A binder for this site on the PAS domain S-box protein of Clostridium celatum faces a mixed surface. Exposed nonpolar side chains lie on both a helix and a β-sheet, with polar and charged groups among them. The chemical problem is to cover the greasy patches without stripping water from polar groups that then find no partner.

Target sequence: MLESTNTENQNYLQYFFDISVELMAIIDINNKFKRVSKSWTDILEWNEEELLDSNWDKFIHVDEIDTIKKFIADIYIKKEIRNTKIKFKCKDEKYKWIECNIKYIESNKIFIVSGRDVTESLLIKEEKVSYEKAIEVWC

The starting minibinder has 77 residues, forming two helices joined by a loop: MSKKSRKEAEKLLRNVEKEAEKHMEKHYKEFEKLLRQDKDFSKEEQEEILKELRELMENNFKEFMNMAEAYIYSLLQ

The two are predicted to dock like this:
Amino acid sequence: MLESTNTENQNYLQYFFDISVELMAIIDINNKFKRVSKSWTDILEWNEEELLDSNWDKFIHVDEIDTIKKFIADIYIKKEIRNTKIKFKCKDEKYKWIECNIKYIESNKIFIVSGRDVTESLLIKEEKVSYEKAIEVWC
Amino acid sequence: MSKKSRKEAEKLLRNVEKEAEKHMEKHYKEFEKLLRQDKDFSKEEQEEILKELRELMENNFKEFMNMAEAYIYSLLQ
Repeated sequence: MLESTNTENQNYLQYFFDISVELMAIIDINNKFKRVSKSWTDILEWNEEELLDSNWDKFIHVDEIDTIKKFIADIYIKKEIRNTKIKFKCKDEKYKWIECNIKYIESNKIFIVSGRDVTESLLIKEEKVSYEKAIEVWC
Repeated sequence: MSKKSRKEAEKLLRNVEKEAEKHMEKHYKEFEKLLRQDKDFSKEEQEEILKELRELMENNFKEFMNMAEAYIYSLLQ
């Protein structure tokens, strides 16, 4: 039911704005961050100095490393990978799910990355599915 | 679904789209400024990178709006 107050409408807008922040990066063929947008620092809390010239796998949850190596191989062949959720390590030792679109630009020998933090969106979706399953069992 | 509730959902979606588009343009402009100051790339390389980045960001925006629409209309249920 969407007969909400102005305050509830502002809460929905704020929620969507919070999840619309774009993480942008350029990664070289040696798998090092060459350029990062400010959002990487804002969301993952790593300083720009810590990110630049570091291998991206330093900032990925260890369970993701083999999967990401496979993604990189696919990107070299297909030139692009889309809507791929990757678990990134934050400086505070917590993790965030970043949904990434990655394209390899062969002429420049770089990868461009556009991503967004979907951690809260995934938690909300999991809670809804759990409620729906409980309702099905009850009925 | 009542006509009033549908009208309110459409208004909310228009507001979300407007503000999300401003947000996307802000992020693009910030990265564009960073890249144009980058001496490692020629102007032609910068333009190719920005073109491809814009395409990726627009795909993200489309998916974001699909998610927002699905969520807002689920509230009418």

Every structure and every effect on binding described here is computed, not measured. Each variant is made from the template, meaning the best design so far, and mutations always refer to the binder.

We begin with Asp38→Val + Leu53→Ile. Asp38, in the loop, forms a salt bridge with target Arg35, while Leu53, on the second helix, rests against target Met24. Predicted affinity decreases sharply, and no reliable binding arrangement emerges. Valine cannot pair with arginine, and β-branched isoleucine may fit differently from leucine, but the two effects cannot be separated.

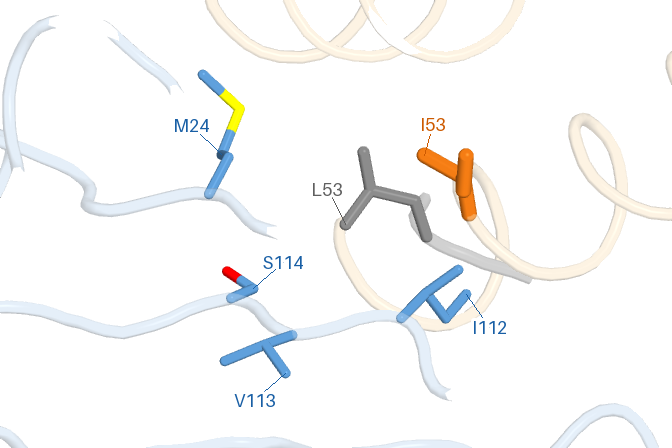
Leu53→Ile near target Met24 and Ile112, with the old side chain gray, the new one orange and target residues blue. Throughout, dashed lines are the polar contacts of just the one model drawn; the text goes by what most predictions agree on, which may be fewer bonds.

Leu12→Ile alters a first-helix residue that lies against target Tyr12 and Leu13. Predicted affinity is essentially unchanged, so the template stays. Isoleucine keeps the tyrosine contact and trades target Leu13 for Asn9, suggesting that this spot accepts either nonpolar shape.

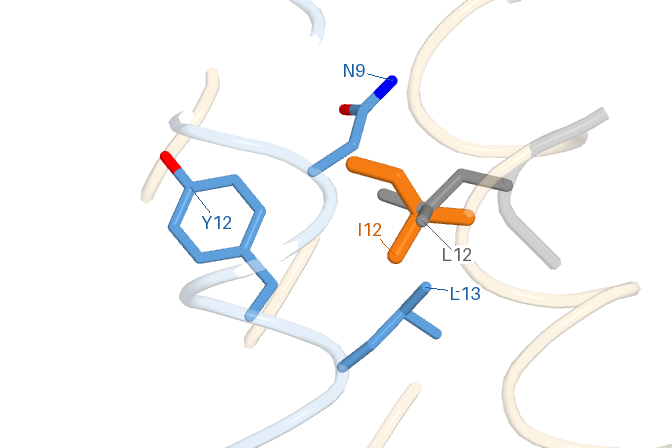
Leu12→Ile beside target Asn9, Tyr12 and Leu13.

His23→Tyr + Leu53→Glu replaces a first-helix histidine that hydrogen-bonds to target Ser20, along with the leucine on target Met24. The result is a large decrease in predicted affinity, with the binder's placement uncertain. Burying a carboxylate against methionine is probably costly, and tyrosine may be too long to reproduce the histidine's bond.

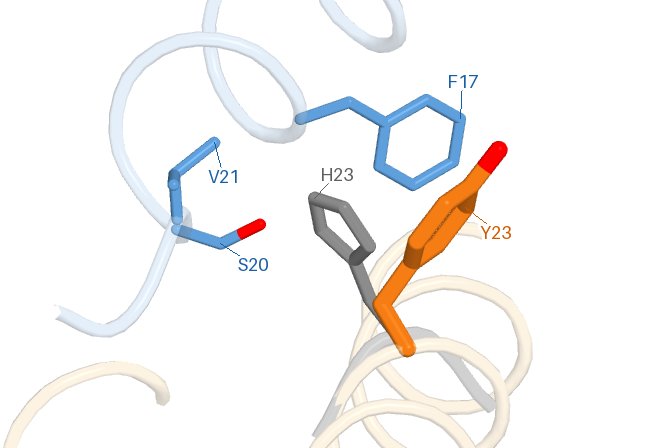
His23→Tyr, overlaid on the template's pose, with target Phe17, Ser20 and Val21.

In His23→Gln + Phe31→His, the partner of target Ser20 changes together with a first-helix ring that covers target Met24, Ala25, Ile26 and Ser37. Predicted affinity falls steeply, and the new contacts cannot be trusted. Histidine is smaller and more polar than phenylalanine and may suit that largely nonpolar patch poorly, although the glutamine could also contribute.

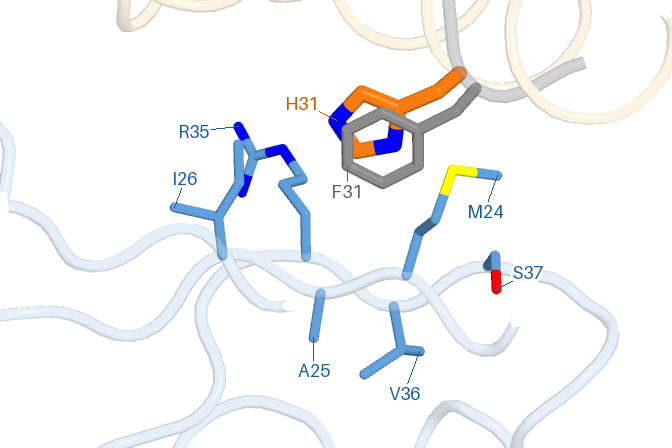
Phe31→His with target Met24 to Ile26 and Arg35 to Ser37.

Val16→Ser + Phe31→Glu changes the same ring and a first-helix valine that touches target Leu13 and Phe16. Predicted affinity decreases greatly, leaving no well-defined complex. Both substitutions put polar groups against hydrophobic surface, which plausibly loosens the hold on the target's helix and sheet at once.

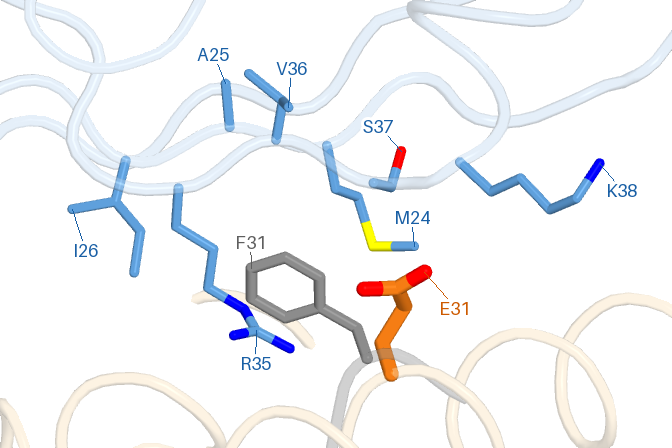
Phe31→Glu near target Met24, Ile26, Arg35 and Lys38.

Asp38→Gln + Phe41→Lys lies in the loop, where the aspartate pairs with target Arg35 and the phenylalanine contacts target Ile26, Lys34 and Ile110. Predicted affinity decreases. Gln38 still leans on the arginine but makes no salt bridge, and Lys41 only grazes target Asn108 and Ile110. Losing the charge pair, the ring's packing or both could account for this.

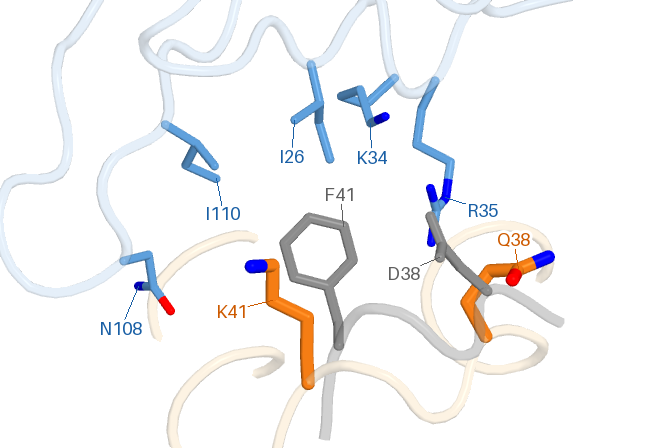
Asp38→Gln + Phe41→Lys among target Ile26, Lys34, Arg35, Asn108 and Ile110.

Glu48→Lys reverses a charge on the second helix, where glutamate lies along target Ile105 and hydrogen-bonds to Ser107. Predicted affinity holds steady, and the mutation is not kept. Lysine makes both interactions too, so a long chain with a polar tip seems to matter more than the sign of its charge.

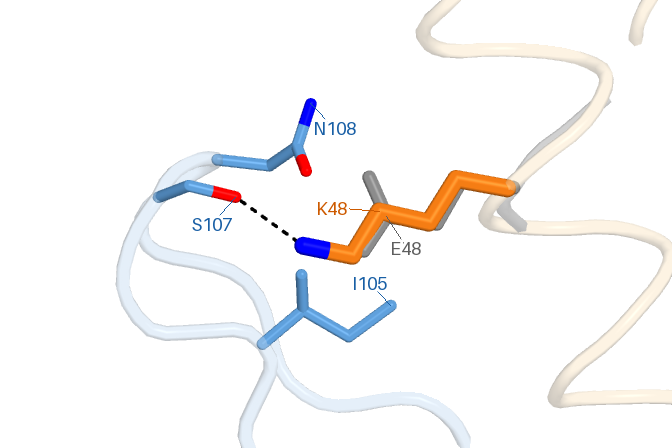
Glu48→Lys beside target Ile105, Ser107 and Asn108.

Val16→Ile adds one carbon to the side chain facing target Leu13 and Phe16. There is no appreciable change in predicted affinity. Isoleucine meets the same residues, apparently fitting without burying much more useful surface, and valine stays.

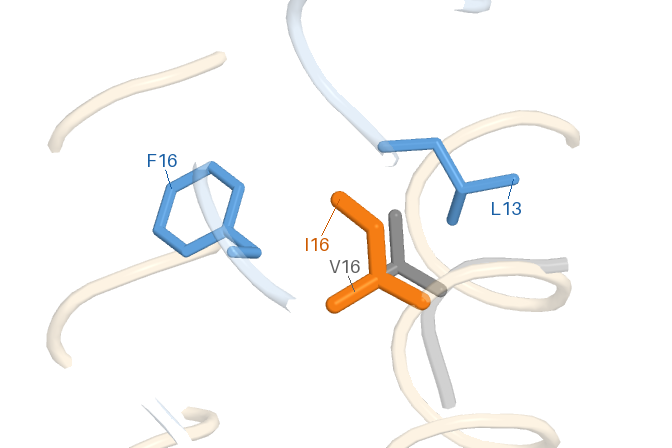
Val16→Ile with target Leu13 and Phe16.

Ala20→Pro changes a first-helix residue that only brushes target Phe17. Predicted affinity remains about level, and alanine is retained. Proline sits more fully against that ring, but other contacts shift, and binder Glu55 loses its salt bridge to target Lys103. Proline tends to distort helices, which may offset the added packing.

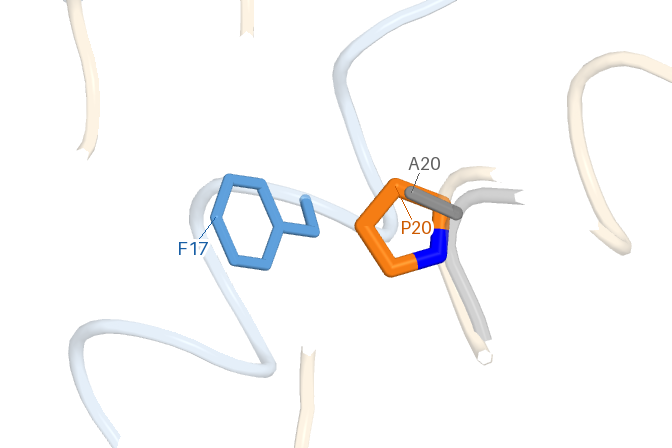
Ala20→Pro next to target Phe17.

Phe31→Pro + Leu76→Arg replaces the ring over target Met24 to Ile26 and a leucine near the binder's C-terminus that touches target Leu2. Predicted affinity drops heavily, and the binder has no dependable position. Proline both removes the aromatic surface and disrupts helical hydrogen bonding, a likely cause, though arginine's share is unknown.

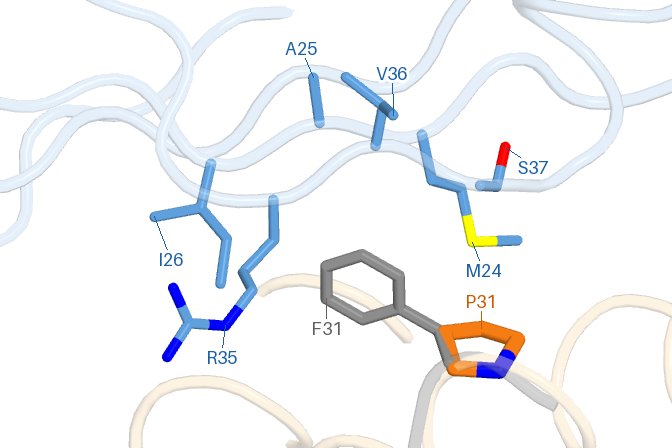
Phe31→Pro with target Met24, Ala25, Ile26 and Ser37.

Leu56→Tyr enlarges a second-helix residue seated among target Asn101, Lys103, Ile112 and Ser114. This mutation alone greatly decreases predicted affinity, and no credible complex is found. The likely reason is steric: a long, rigid phenol may not fit the space that leucine fills against the sheet.

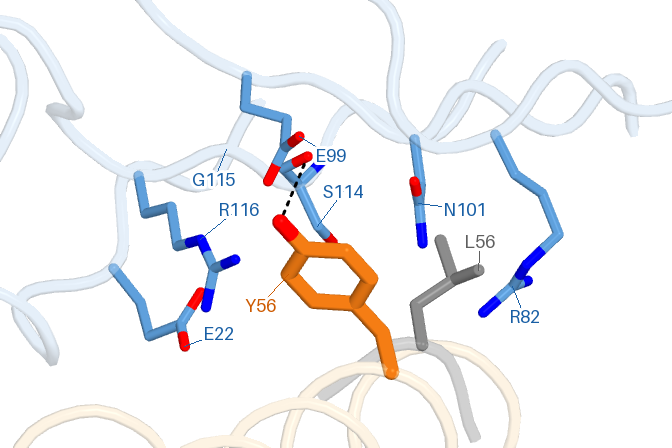
Leu56→Tyr near target Glu22, Asn101, Ser114 and Arg116.

Glu8→Tyr sits early in the first helix, where glutamate makes only glancing contact with target Leu2 and Glu3. Predicted affinity hardly moves, so the starting design remains the template. Tyrosine touches and hydrogen-bonds to target Asn9, but a bond at the rim may do little more than replace one to water.

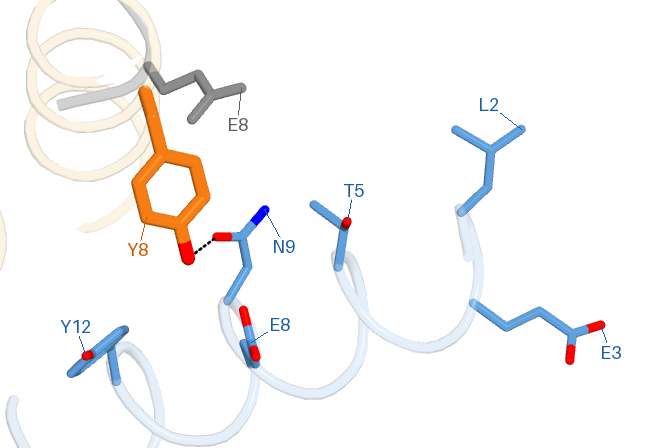
Binder Glu8→Tyr with target Leu2, Glu3, Asn9 and Tyr12.

Asn60→Ser shortens a second-helix residue that hydrogen-bonds to target Glu22, Asn101 and Ser114. Predicted affinity increases greatly, and this variant becomes the template. Serine keeps only the bond to Glu22. Meanwhile, on the first helix, binder Met24 gains contact with target Ser20 and Glu22, and binder Tyr28 with target Met24. The smaller side chain may let the helices settle more favorably, a reminder that counting hydrogen bonds can mislead.

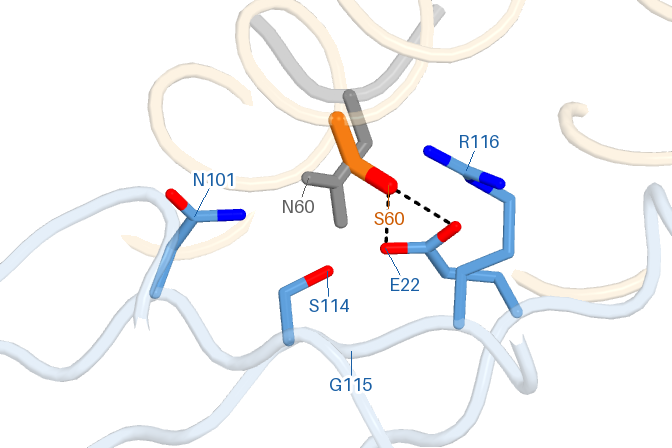
Asn60→Ser among target Glu22, Asn101, Ser114 and Arg116.

With Ser60 in place, Ile49→Ala trims a second-helix residue that meets target Ile26, Ile110 and Ile112. A large decrease in predicted affinity follows. Alanine scarcely reaches the sheet, and binder Tyr28 loses its contact with target Met24. The methyl group probably leaves a gap over this cluster of isoleucines.

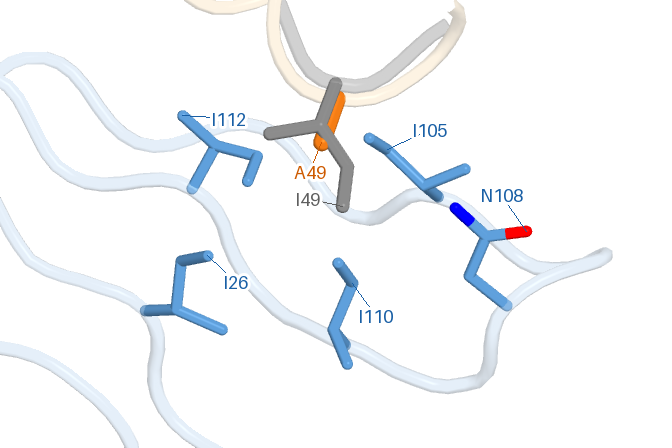
Ile49→Ala with target Ile26, Ile105, Ile110 and Ile112.

Phe41→Val + Leu53→Val shrinks the loop residue on target Ile26 and the helical residue on target Met24 and Ile112. Predicted affinity decreases markedly. Val41 merely skims target Arg35, while Val53 keeps target Ile112 but loses the methionine. Reduced hydrophobic coverage is the likely cause, and either mutation could dominate.

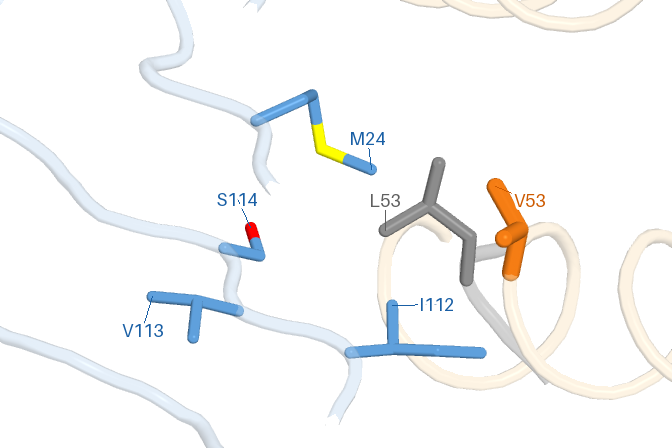
Leu53→Val beside target Met24, Ile112, Val113 and Ser114.

Asn15→Glu + Met67→Phe changes a first-helix residue touching target Leu13 and a second-helix residue touching target Phe16 and Ser121. Predicted affinity increases, and both mutations join Ser60 in the template. Phe67 keeps the methionine's partners and adds target Ile19, whereas Glu15 has little contact with Leu13. Broader nonpolar packing by the ring is a plausible explanation, but neither mutation is tested alone.

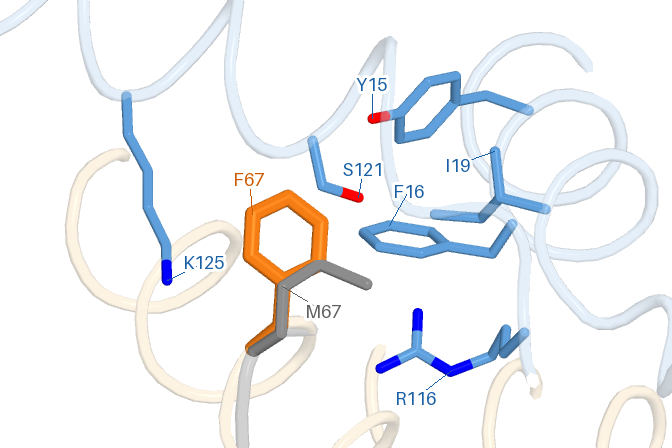
Met67→Phe among target Tyr15, Phe16, Ile19 and Ser121.

Leu12→Asn + Phe31→Ala replaces the leucine on target Asn9, Tyr12 and Leu13 and the ring that now spans target Met24 to Ile26 and Arg35 to Ser37. Predicted affinity falls far below the template's, with no clear binding mode. Both changes remove nonpolar surface, which presumably weakens packing toward each end of the first helix.

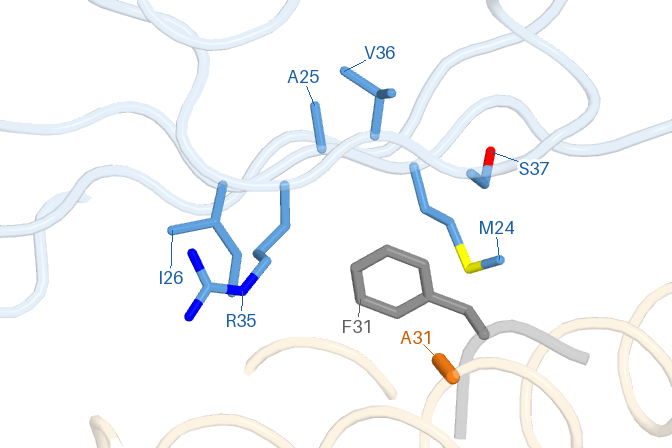
Phe31→Ala with target Met24 to Ile26 and Arg35 to Ser37.

Phe31→Val puts a branched aliphatic group in place of the ring on that same patch. Predicted affinity decreases sharply, and the binder cannot be placed with confidence. Here position 31 is isolated, and hydrophobic character alone appears insufficient. A need for a broad, nonpolar ring would also fit the variants carrying histidine, glutamate, proline and alanine.

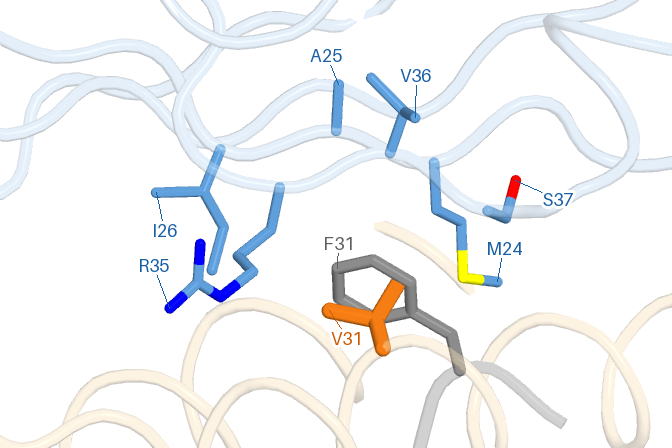
Phe31→Val near target Met24, Ile26, Arg35 and Ser37.

The best design overall carries Asn15→Glu + Asn60→Ser + Met67→Phe, with a confidently modelled interface and a predicted affinity far above that of the start.

Final sequence: MSKKSRKEAEKLLREVEKEAEKHMEKHYKEFEKLLRQDKDFSKEEQEEILKELRELMENSFKEFMNFAEAYIYSLLQ

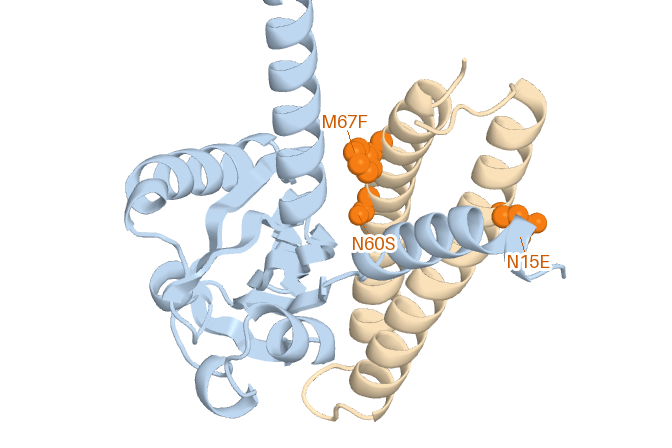
The final complex, with the target pale blue, the binder pale orange and the side chains from Asn15→Glu + Asn60→Ser + Met67→Phe as orange spheres.

The predictions favor a binder that covers both nonpolar regions of this target with side chains of matching size. Over the sheet, binder Phe31 supplies a broad ring, Ile49 a bulky aliphatic group and Leu56 a close fit, each supported by a single-mutation variant. Binder Phe41 and Leu53 appear to help, although their evidence comes from paired mutations. Around target Tyr12, Phe16 and Ile19, the binder presents hydrophobic Leu12, Val16, Phe64, Phe67 and Tyr71, with isoleucine tolerated at 12 and 16 and Phe67 favored in the company of Glu15.

Between these regions, the predictions prefer a small serine to asparagine at binder position 60, facing target Glu22. The best design also keeps binder His23 bonded to target Ser20 and binder Asp38 paired with target Arg35, while binder positions 8 and 48 tolerate the changes tried. The changes to avoid are a smaller or polar residue at 31, truncation at 49, a side chain as large as tyrosine at 56 and, more tentatively, charged or smaller residues at 41 and 53.